# Nanobody variants against a DUF4440 domain-containing protein

The target was a DUF4440 domain-containing protein from Microbacteriaceae.

Target sequence: MAVLAAGHLRLRRRRAPHGRAAAAAQEDPPVTGEEDAAVVANREDDRWVALLAGDVDRLDDLLHDRLGYGHSSGARDSKADLLAKVDDGSLRYLRVDREVLDTVVVGDTALLVATMSADIELAGRPVALESVTLSVWVREADGWRLLAFQPTPRPPGA

Starting nanobody, numbered sequentially along the chain: EVQLVESGGGLVQAGESLRLSCAASGSIASFHLAGWYRQPPGKQREGVAAINKRGRTYYAESVKGRFAISKANAKNTVYLQMNSLRPEDTAVYYCKVNIGFFAYWGQGTQVTVSS

This is the structural model for those sequences.
Amino acid sequence: MAVLAAGHLRLRRRRAPHGRAAAAAQEDPPVTGEEDAAVVANREDDRWVALLAGDVDRLDDLLHDRLGYGHSSGARDSKADLLAKVDDGSLRYLRVDREVLDTVVVGDTALLVATMSADIELAGRPVALESVTLSVWVREADGWRLLAFQPTPRPPGA
Amino acid sequence: EVQLVESGGGLVQAGESLRLSCAASGSIASFHLAGWYRQPPGKQREGVAAINKRGRTYYAESVKGRFAISKANAKNTVYLQMNSLRPEDTAVYYCKVNIGFFAYWGQGTQVTVSS
């Protein structure tokens, strides 16, 4: 029995041999919702690694052509805008700490909610961010791609 | 205070080309980003192309290889060359520039591509 695994298991509730209809329905296709959630979580991590590294080529592979990328200011960038800003350093992520709060998979769509604490440079100016973020991933023929990202700023100490 | 005026739109047949221009009232050399968006009939506005301060260009997949964004700092103008136009390129096209945290938009120019 892993109380430690239960703490870690905030992300793993496998112990419930639910036999629930939801679990059974997820086994009809070869890929379950739990497997999709794990794939999306890995791609979200990879996206943040790519942002931290300024890796435009990797971001291009992870981002949907129709991406809407929200900023805490309320501004939204297209995929082309975001890649252009990362490329010349006018947007840089210097530090990102995240905790996933929730993941929801419905068909070919995945919603990932997380806390985010970040230090960034925006147009050469340092900015500190504290947010709850929503990431929306969609499954395309060649894999999951980020379709939308939207932060909501948190009050200090939240 | 920064004003953007698009021009060059119009009605063309599929396969033809158009060149859009976006004249700025301020120096575009100070822009962190310049780009083009489009809004097809009954749809949301979508990003088409962007050019950064280093002159690197980025495109939506749907226009890659057909459209080319450029800028002429001396003329305070951003361009979008649109080749091999298709009916699905029909939209109002908007110029957008970023200066620091602020985005500035033009009024839009209509492009209509008939089959």
């Amino acid at each position: 029995m892993a109380v430690l695994a239960a703490g870690h298991l905030r992300l793993r509730r496998r112990r419930a041999p639910h036999g629930r209809a939801a679990a059974a329905a997820q086994e009809d296709p070869p890929v379950t919702g739990e497997e999709d959630a794990a794939v999306v979580a890995n791609r979200e991590d990879d996206r943040w690694v790519a942002l931290l590294a300024g890796d435009v080529d990797r971001l291009d592979d992870l981002l949907h052509d129709r991406l809407g990328y929200g900023h805490s200011s309320g501004a939204r960038d297209s995929k082309a805008d975001l890649l252009a800003k990362v490329d010349d350093g006018s947007l840089r992520y210097l530090r990102v700490d995240r905790e996933v709060l929730d993941t929801v998979v419905v068909g070919d769509t995945a919603l990932l909610v997380a806390t985010m604490s970040a230090d960034i440079e925006l147009a050469g100016r340092p900015v500190a961010l504290e947010s709850v973020t929503l990431s929306v991933w969609v499954r395309e023929a060649d894999g999951w791609r980020l379709l939308a990202f939207q932060p909501t700023p948190r009050p200090p100490g939240a | 205070e920064v004003q953007l005026v698009e021009s060059g739109g119009g009605l063309v047949q599929a396969g033809e080309s158009l060149r859009l221009s976006c004249a700025a009232s301020g120096s575009i050399a100070s822009f962190h980003l310049a780009g083009w968006y489009r809004q097809p009939p009954g749809k949301q506005r979508e990003g088409v192309a962007a050019i950064n301060k280093r002159g690197r260009t980025y495109y939506a997949e749907s226009v890659k290889g057909r459209f080319a964004i450029s800028k002429a700092n001396a003329k305070n103008t951003v361009y979008l060359q649109m080749n091999s136009l298709r009916p699905e390129d029909t939209a109002v096209y908007y110029c957008k520039v970023n200066i620091g945290f602020f985005a500035y938009w033009g009024q839009g120019t209509q492009v209509t591509v008939s089959s």

All structures and effects on binding were computational predictions, not measurements.

## CDR2 and the neighbouring loops

The first mutant combined L33N, N52D, Y58P and Y59T, and its modelled interaction was far weaker than that of the starting design, which remained the baseline. No reliable pose emerged. Binder Asn52 and Tyr58 had both hydrogen-bonded to target Asp87, with the tyrosine also lying against target Val56, Ala80, Leu83 and Ala84. Proline probably gave up that packing, while the new aspartate would have faced the like charges of target Asp87 and Asp88.

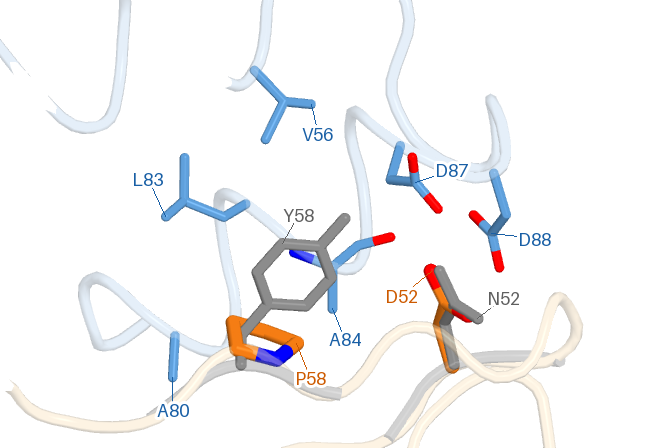
Y58P and N52D overlaid on the baseline pose near target Ala84, Asp87 and Asp88, with old side chains gray, new ones orange and target residues blue. In every panel, a dashed line is a polar contact in that particular model; the discussion ignores those that don't recur across predictions.

Y58R, N98T, G100A and F101Y together also weakened the modelled interaction greatly, leaving the nanobody's placement uncertain. Binder Asn98 and Gly100 had only grazed the target, whereas Tyr58 had covered a largely nonpolar patch and Phe101 had rested on target Leu122. More polar side chains may have suited those surfaces poorly.

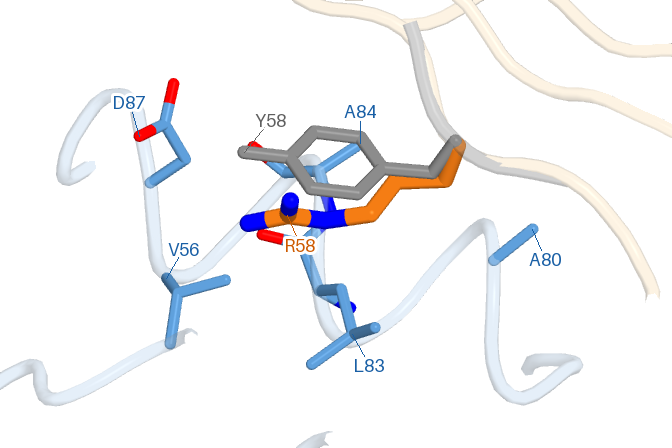
Y58R overlaid on the baseline pose, with target Val56, Ala80, Leu83 and Asp87.

With H32N, A50Q, R54F and Y59D, the modelled interaction was again much weaker, and no dependable pose was found. Binder Arg54 had hydrogen-bonded to the backbone of target Asp87 and lain against Asp88, an acidic setting unlikely to favor phenylalanine. Glutamine may also have been too large where binder Ala50 met target Ala80.

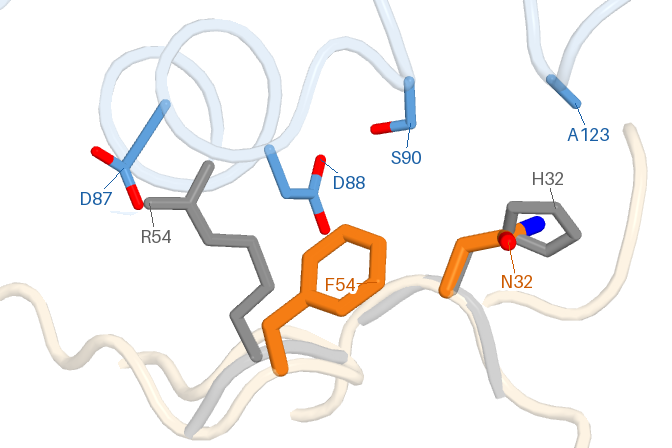
R54F and H32N overlaid on the baseline pose, with target Asp87, Asp88 and Ala123.

## CDR3 and the target surface from Ala75 to Asp88

Pairing H32N with N98Y strengthened the modelled interaction, and this mutant became the baseline. Binder Asn98 had only brushed target Lys85, but Tyr98 packed against target Ala75, Asp77 and Lys85 and hydrogen-bonded to both charged residues. At binder position 32, asparagine kept only a trace of histidine's contact with target Ala123. The tyrosine's reach and hydroxyl group therefore seemed the likelier source of the gain, although neither swap was tested alone.

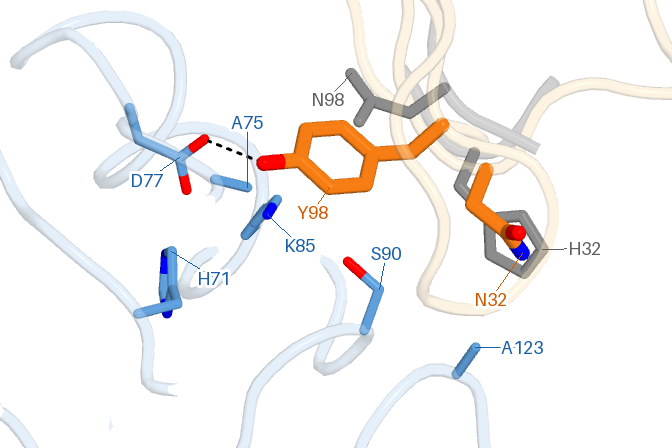
N98Y and H32N, with target Ala75, Asp77, Lys85 and Ala123.

The next mutant carried N32E, K53G, K96Y and A103L, which made the modelled interaction far weaker. It could not be placed with confidence. Binder Lys96 had formed salt bridges with target Asp77 and Asp81, which tyrosine cannot do. Removing both lysines while adding a glutamate probably worsened the charge match with this acidic surface.

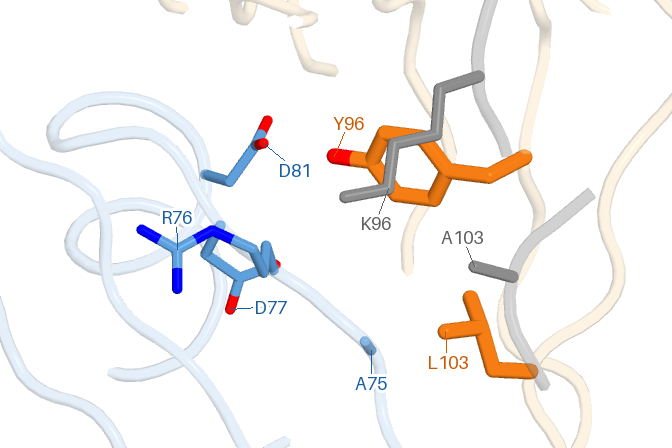
K96Y and A103L, with target Arg76, Asp77 and Asp81.

After N52F and G100V, the modelled interaction weakened sharply and the pose was unresolved. Binder Asn52 had hydrogen-bonded to target Asp87 and the backbone of Ala84, while binder Gly100 had scarcely reached target Ala123. A phenyl ring cannot make those bonds, and apparently nothing in this mutant compensated.

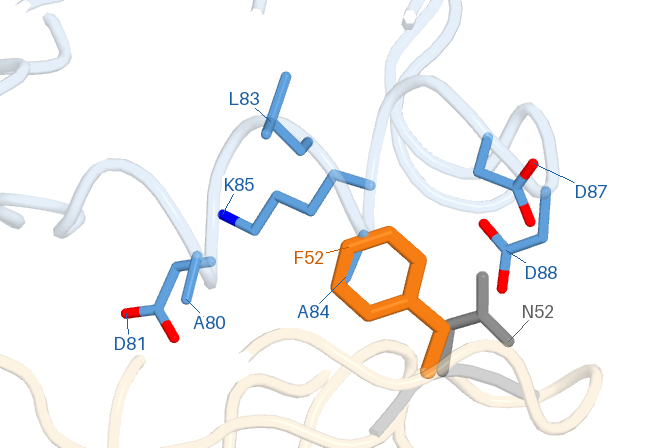
N52F overlaid on the baseline pose, with target Leu83, Ala84, Asp87 and Asp88.

Combining S30G, F31Y, K53R and Y98R gave a much weaker modelled interaction, with no trustworthy pose. Binder Ser30 and Phe31 had made no lasting contacts, so the other swaps were the more obvious suspects. Arginine at position 98 might have paired with target Asp77, but it would also have replaced a well-packed ring with a positive charge beside target Lys85.

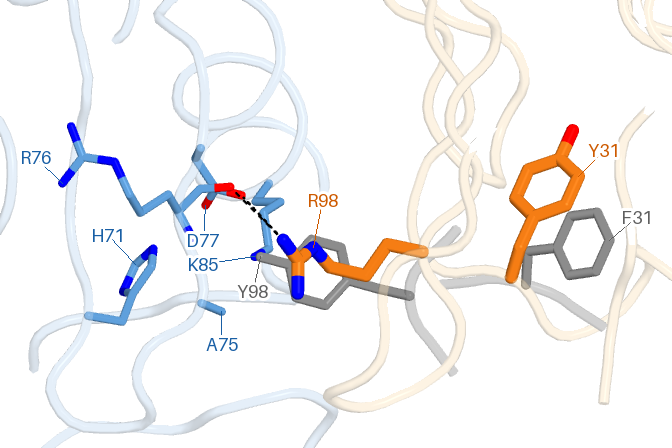
Y98R and F31Y, with target Ala75, Asp77 and Lys85.

Y98M with G100V likewise left the modelled interaction far weaker, so the baseline was kept. Binder Met98 only skimmed target Ala75, Asp77 and Lys85, and the tyrosine's hydrogen bonds were gone. Binder Val100 settled against target Ala123, and framework Glu46 gained a salt bridge with target Arg66, but these additions apparently did not cover the loss.

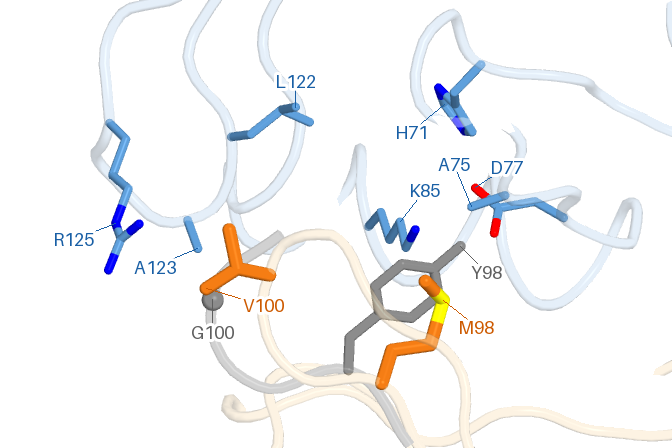
Y98M and G100V, with target Ala75, Asp77, Lys85 and Ala123.

## Binder position 52 and CDR3

A mutant bearing S30G, N52F, Y98M and G100V had a stronger modelled interaction and was adopted as the baseline. The pose shifted, with binder Phe52 lying along the target helix at Ala80, Leu83, Ala84 and Asp87. Binder Met98 met target Asp81, while Val100 packed against target Leu122 and made a backbone hydrogen bond to target Lys85. Binder Asn32 gained hydrogen bonds to target Asp88 and Ser90, although binder Leu33 left target Asp81 and Lys85.

Each of these swaps had already appeared in a mutant predicted to be much weaker. The benefit thus seemed to depend on the combination, perhaps because the nonpolar side chains fitted only in the shifted pose. Binder Gly30 made no steady contact, but an effect on loop shape could not be excluded.

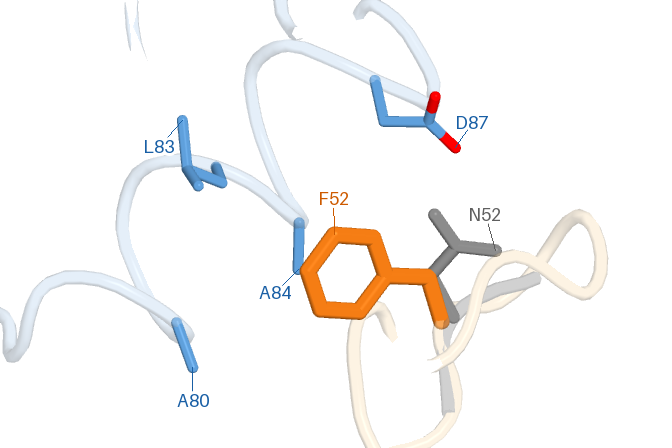
N52F, with the previous binder overlaid on the new pose beside target Ala80, Leu83, Ala84 and Asp87.

Introducing F52L and M98E weakened the modelled interaction greatly, and no clear pose remained. Leucine may have covered the target helix less fully than the flat ring of binder Phe52. Glutamate would also have put a negative charge where binder Met98 had touched target Asp81.

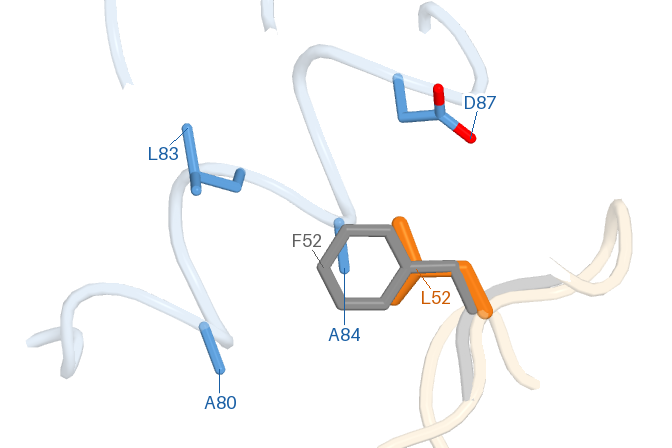
F52L overlaid on the baseline pose, with target Ala80, Leu83, Ala84 and Asp87.

The swaps F52N, K53R, M98Y and V100R produced a far weaker modelled interaction. The pose moved and earlier contacts returned, including hydrogen bonds from binder Asn52 to target Asp87 and from binder Tyr98 to target Asp77. However, binder Asn32 lost its bonds to target Asp88 and Ser90. In place of valine's contacts with target Lys85 and Leu122, binder Arg100 sat near target Arg125, where repulsion probably added to the cost.

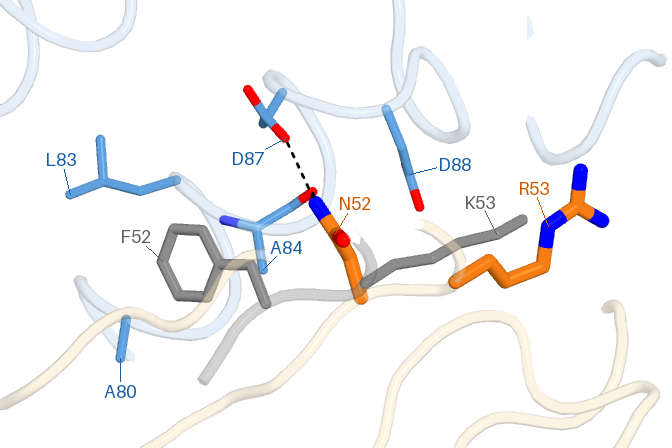
F52N and K53R, with target Ala84, Asp87 and Asp88.

## Binder position 58 and the rest of CDR2

When L33G, A50T, Y58L and F101L were combined, the modelled interaction became much weaker. Glycine lost the contacts of binder Leu33 with target Ala80 and Ala84. Binder Phe101 had nestled among target His71, Ala75, Lys85 and Leu122, whereas Leu101 only grazed Leu122. Binder Thr50 and Leu58 both packed against target Ala80, but position 58 no longer reached target Asp60. The smaller side chains probably left too much surface uncovered.

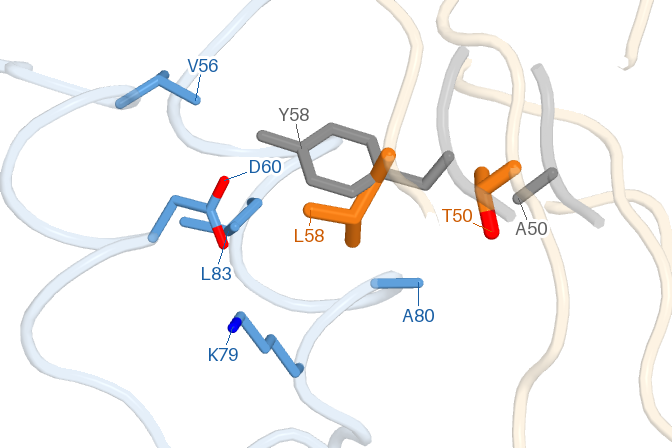
Y58L and A50T, with target Asp60, Lys79, Ala80 and Leu83.

Y58W and F102N made the modelled interaction stronger, and both were carried forward. Binder Tyr58 had rested against target Asp60 and Leu83. Trp58 hydrogen-bonded to Asp60 and spread across target Lys79, Ala80 and Leu83, a setting suited to a broad ring with an NH donor. Framework Tyr37 and Glu61 also gained hydrogen bonds to target Asp81 and Asp65, respectively. Binder position 102 had no steady contact before or after, which pointed to the tryptophan without isolating its effect.

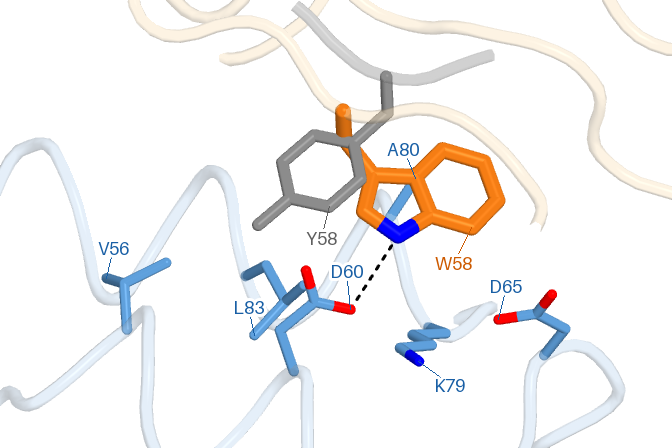
Y58W, with target Asp60, Lys79, Ala80 and Leu83.

In the mutant with F52L and R56S, the modelled interaction was far weaker and the placement unreliable. Binder Arg56 had formed salt bridges with target Asp57 and Asp87, which a short, neutral serine could not replace. Losing the binder's Phe52 ring probably loosened the neighbouring packing as well.

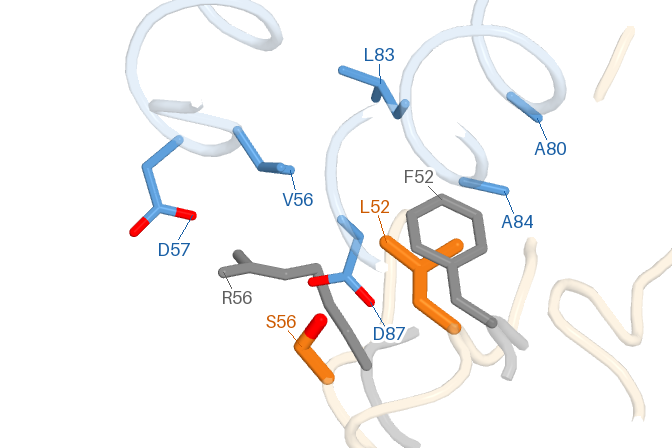
F52L and R56S, with target Asp57, Leu83, Ala84 and Asp87.

F52L, R54H, K96S and V100E together weakened the modelled interaction severely, leaving no credible pose. Binder Lys96 had paired with target Asp81, Arg54 had lain against target Asp88, and Val100 had contacted target Leu122. The swaps removed positive charge facing an acidic helix and put a carboxylate beside a nonpolar residue, both plausibly unfavorable.

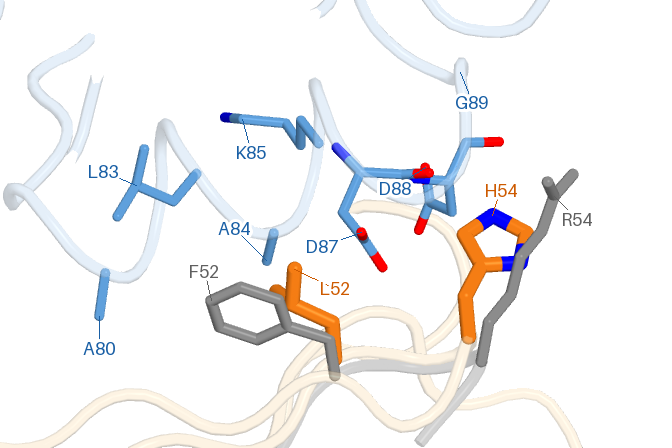
F52L and R54H overlaid on the baseline pose, with target Leu83, Ala84, Asp87 and Asp88.

With F52Y and K53R, the modelled interaction was much weaker, and the baseline stood. No pose was reliable, and the earlier contacts did not explain so large a loss from such conservative swaps. Binder Lys53 had lain against target Asp88, and Phe52 against target Leu83, Ala84 and Asp87, where an added hydroxyl may have lacked room.

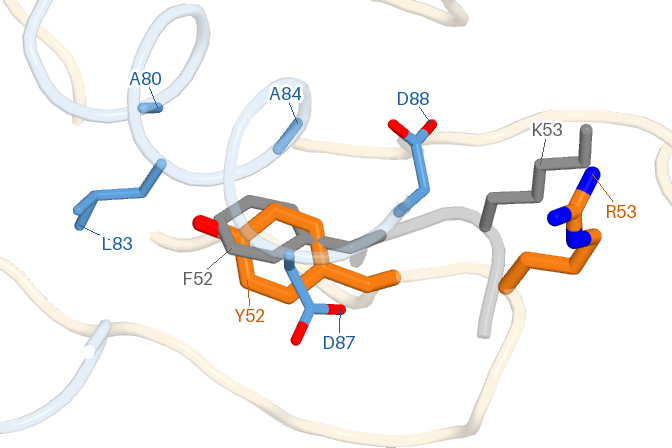
F52Y and K53R, with target Leu83, Ala84, Asp87 and Asp88.

## The interface as a whole

The best design carried S30G, H32N, N52F, Y58W, N98M, G100V and F102N. Its modelled interaction was far stronger than that of the starting nanobody, and its interface was predicted with confidence.

Final sequence: EVQLVESGGGLVQAGESLRLSCAASGSIAGFNLAGWYRQPPGKQREGVAAIFKRGRTWYAESVKGRFAISKANAKNTVYLQMNSLRPEDTAVYYCKVMIVFNAYWGQGTQVTVSS

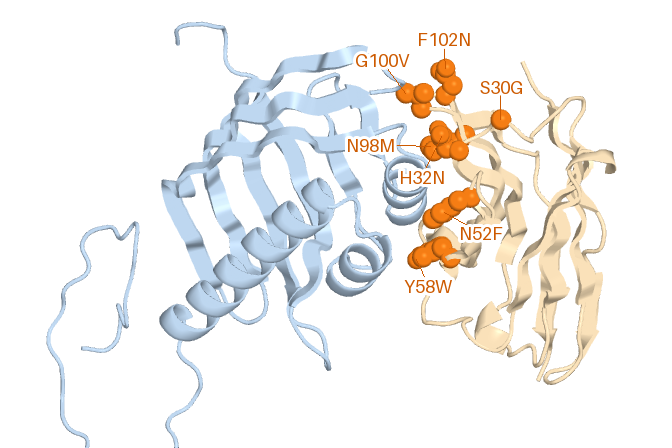
The final complex, with the target pale blue, the binder pale orange and side chains that differ from the start as orange spheres.

The predictions favored a binder that covered the target helix around Ala80, Leu83 and Ala84 with nonpolar side chains: Leu33, Phe52 and Trp58, the last also bonding to target Asp60. Around this patch they favored partners for the target's aspartates, with binder Arg56 at Asp57 and Asp87, Lys96 and Tyr37 at Asp81, and Asn32, Lys53 and Arg54 at Asp88. Binder Val100 and Phe101 supplied nonpolar contact at target Leu122. Some preferences appeared coupled, since binder Tyr98 suited the earlier pose with Asn52, whereas Met98 and Phe52 were favored only together, alongside Gly30 and Val100.

The predictions disfavored mutants that added acidic residues near the target's aspartates, removed the binder's salt-bridging side chains, charged position 100 or gave up the rings at positions 58 and 101. Every mutant that replaced binder Phe52 also fared much worse. Because all swaps came in groups, these preferences remained inferences from combinations.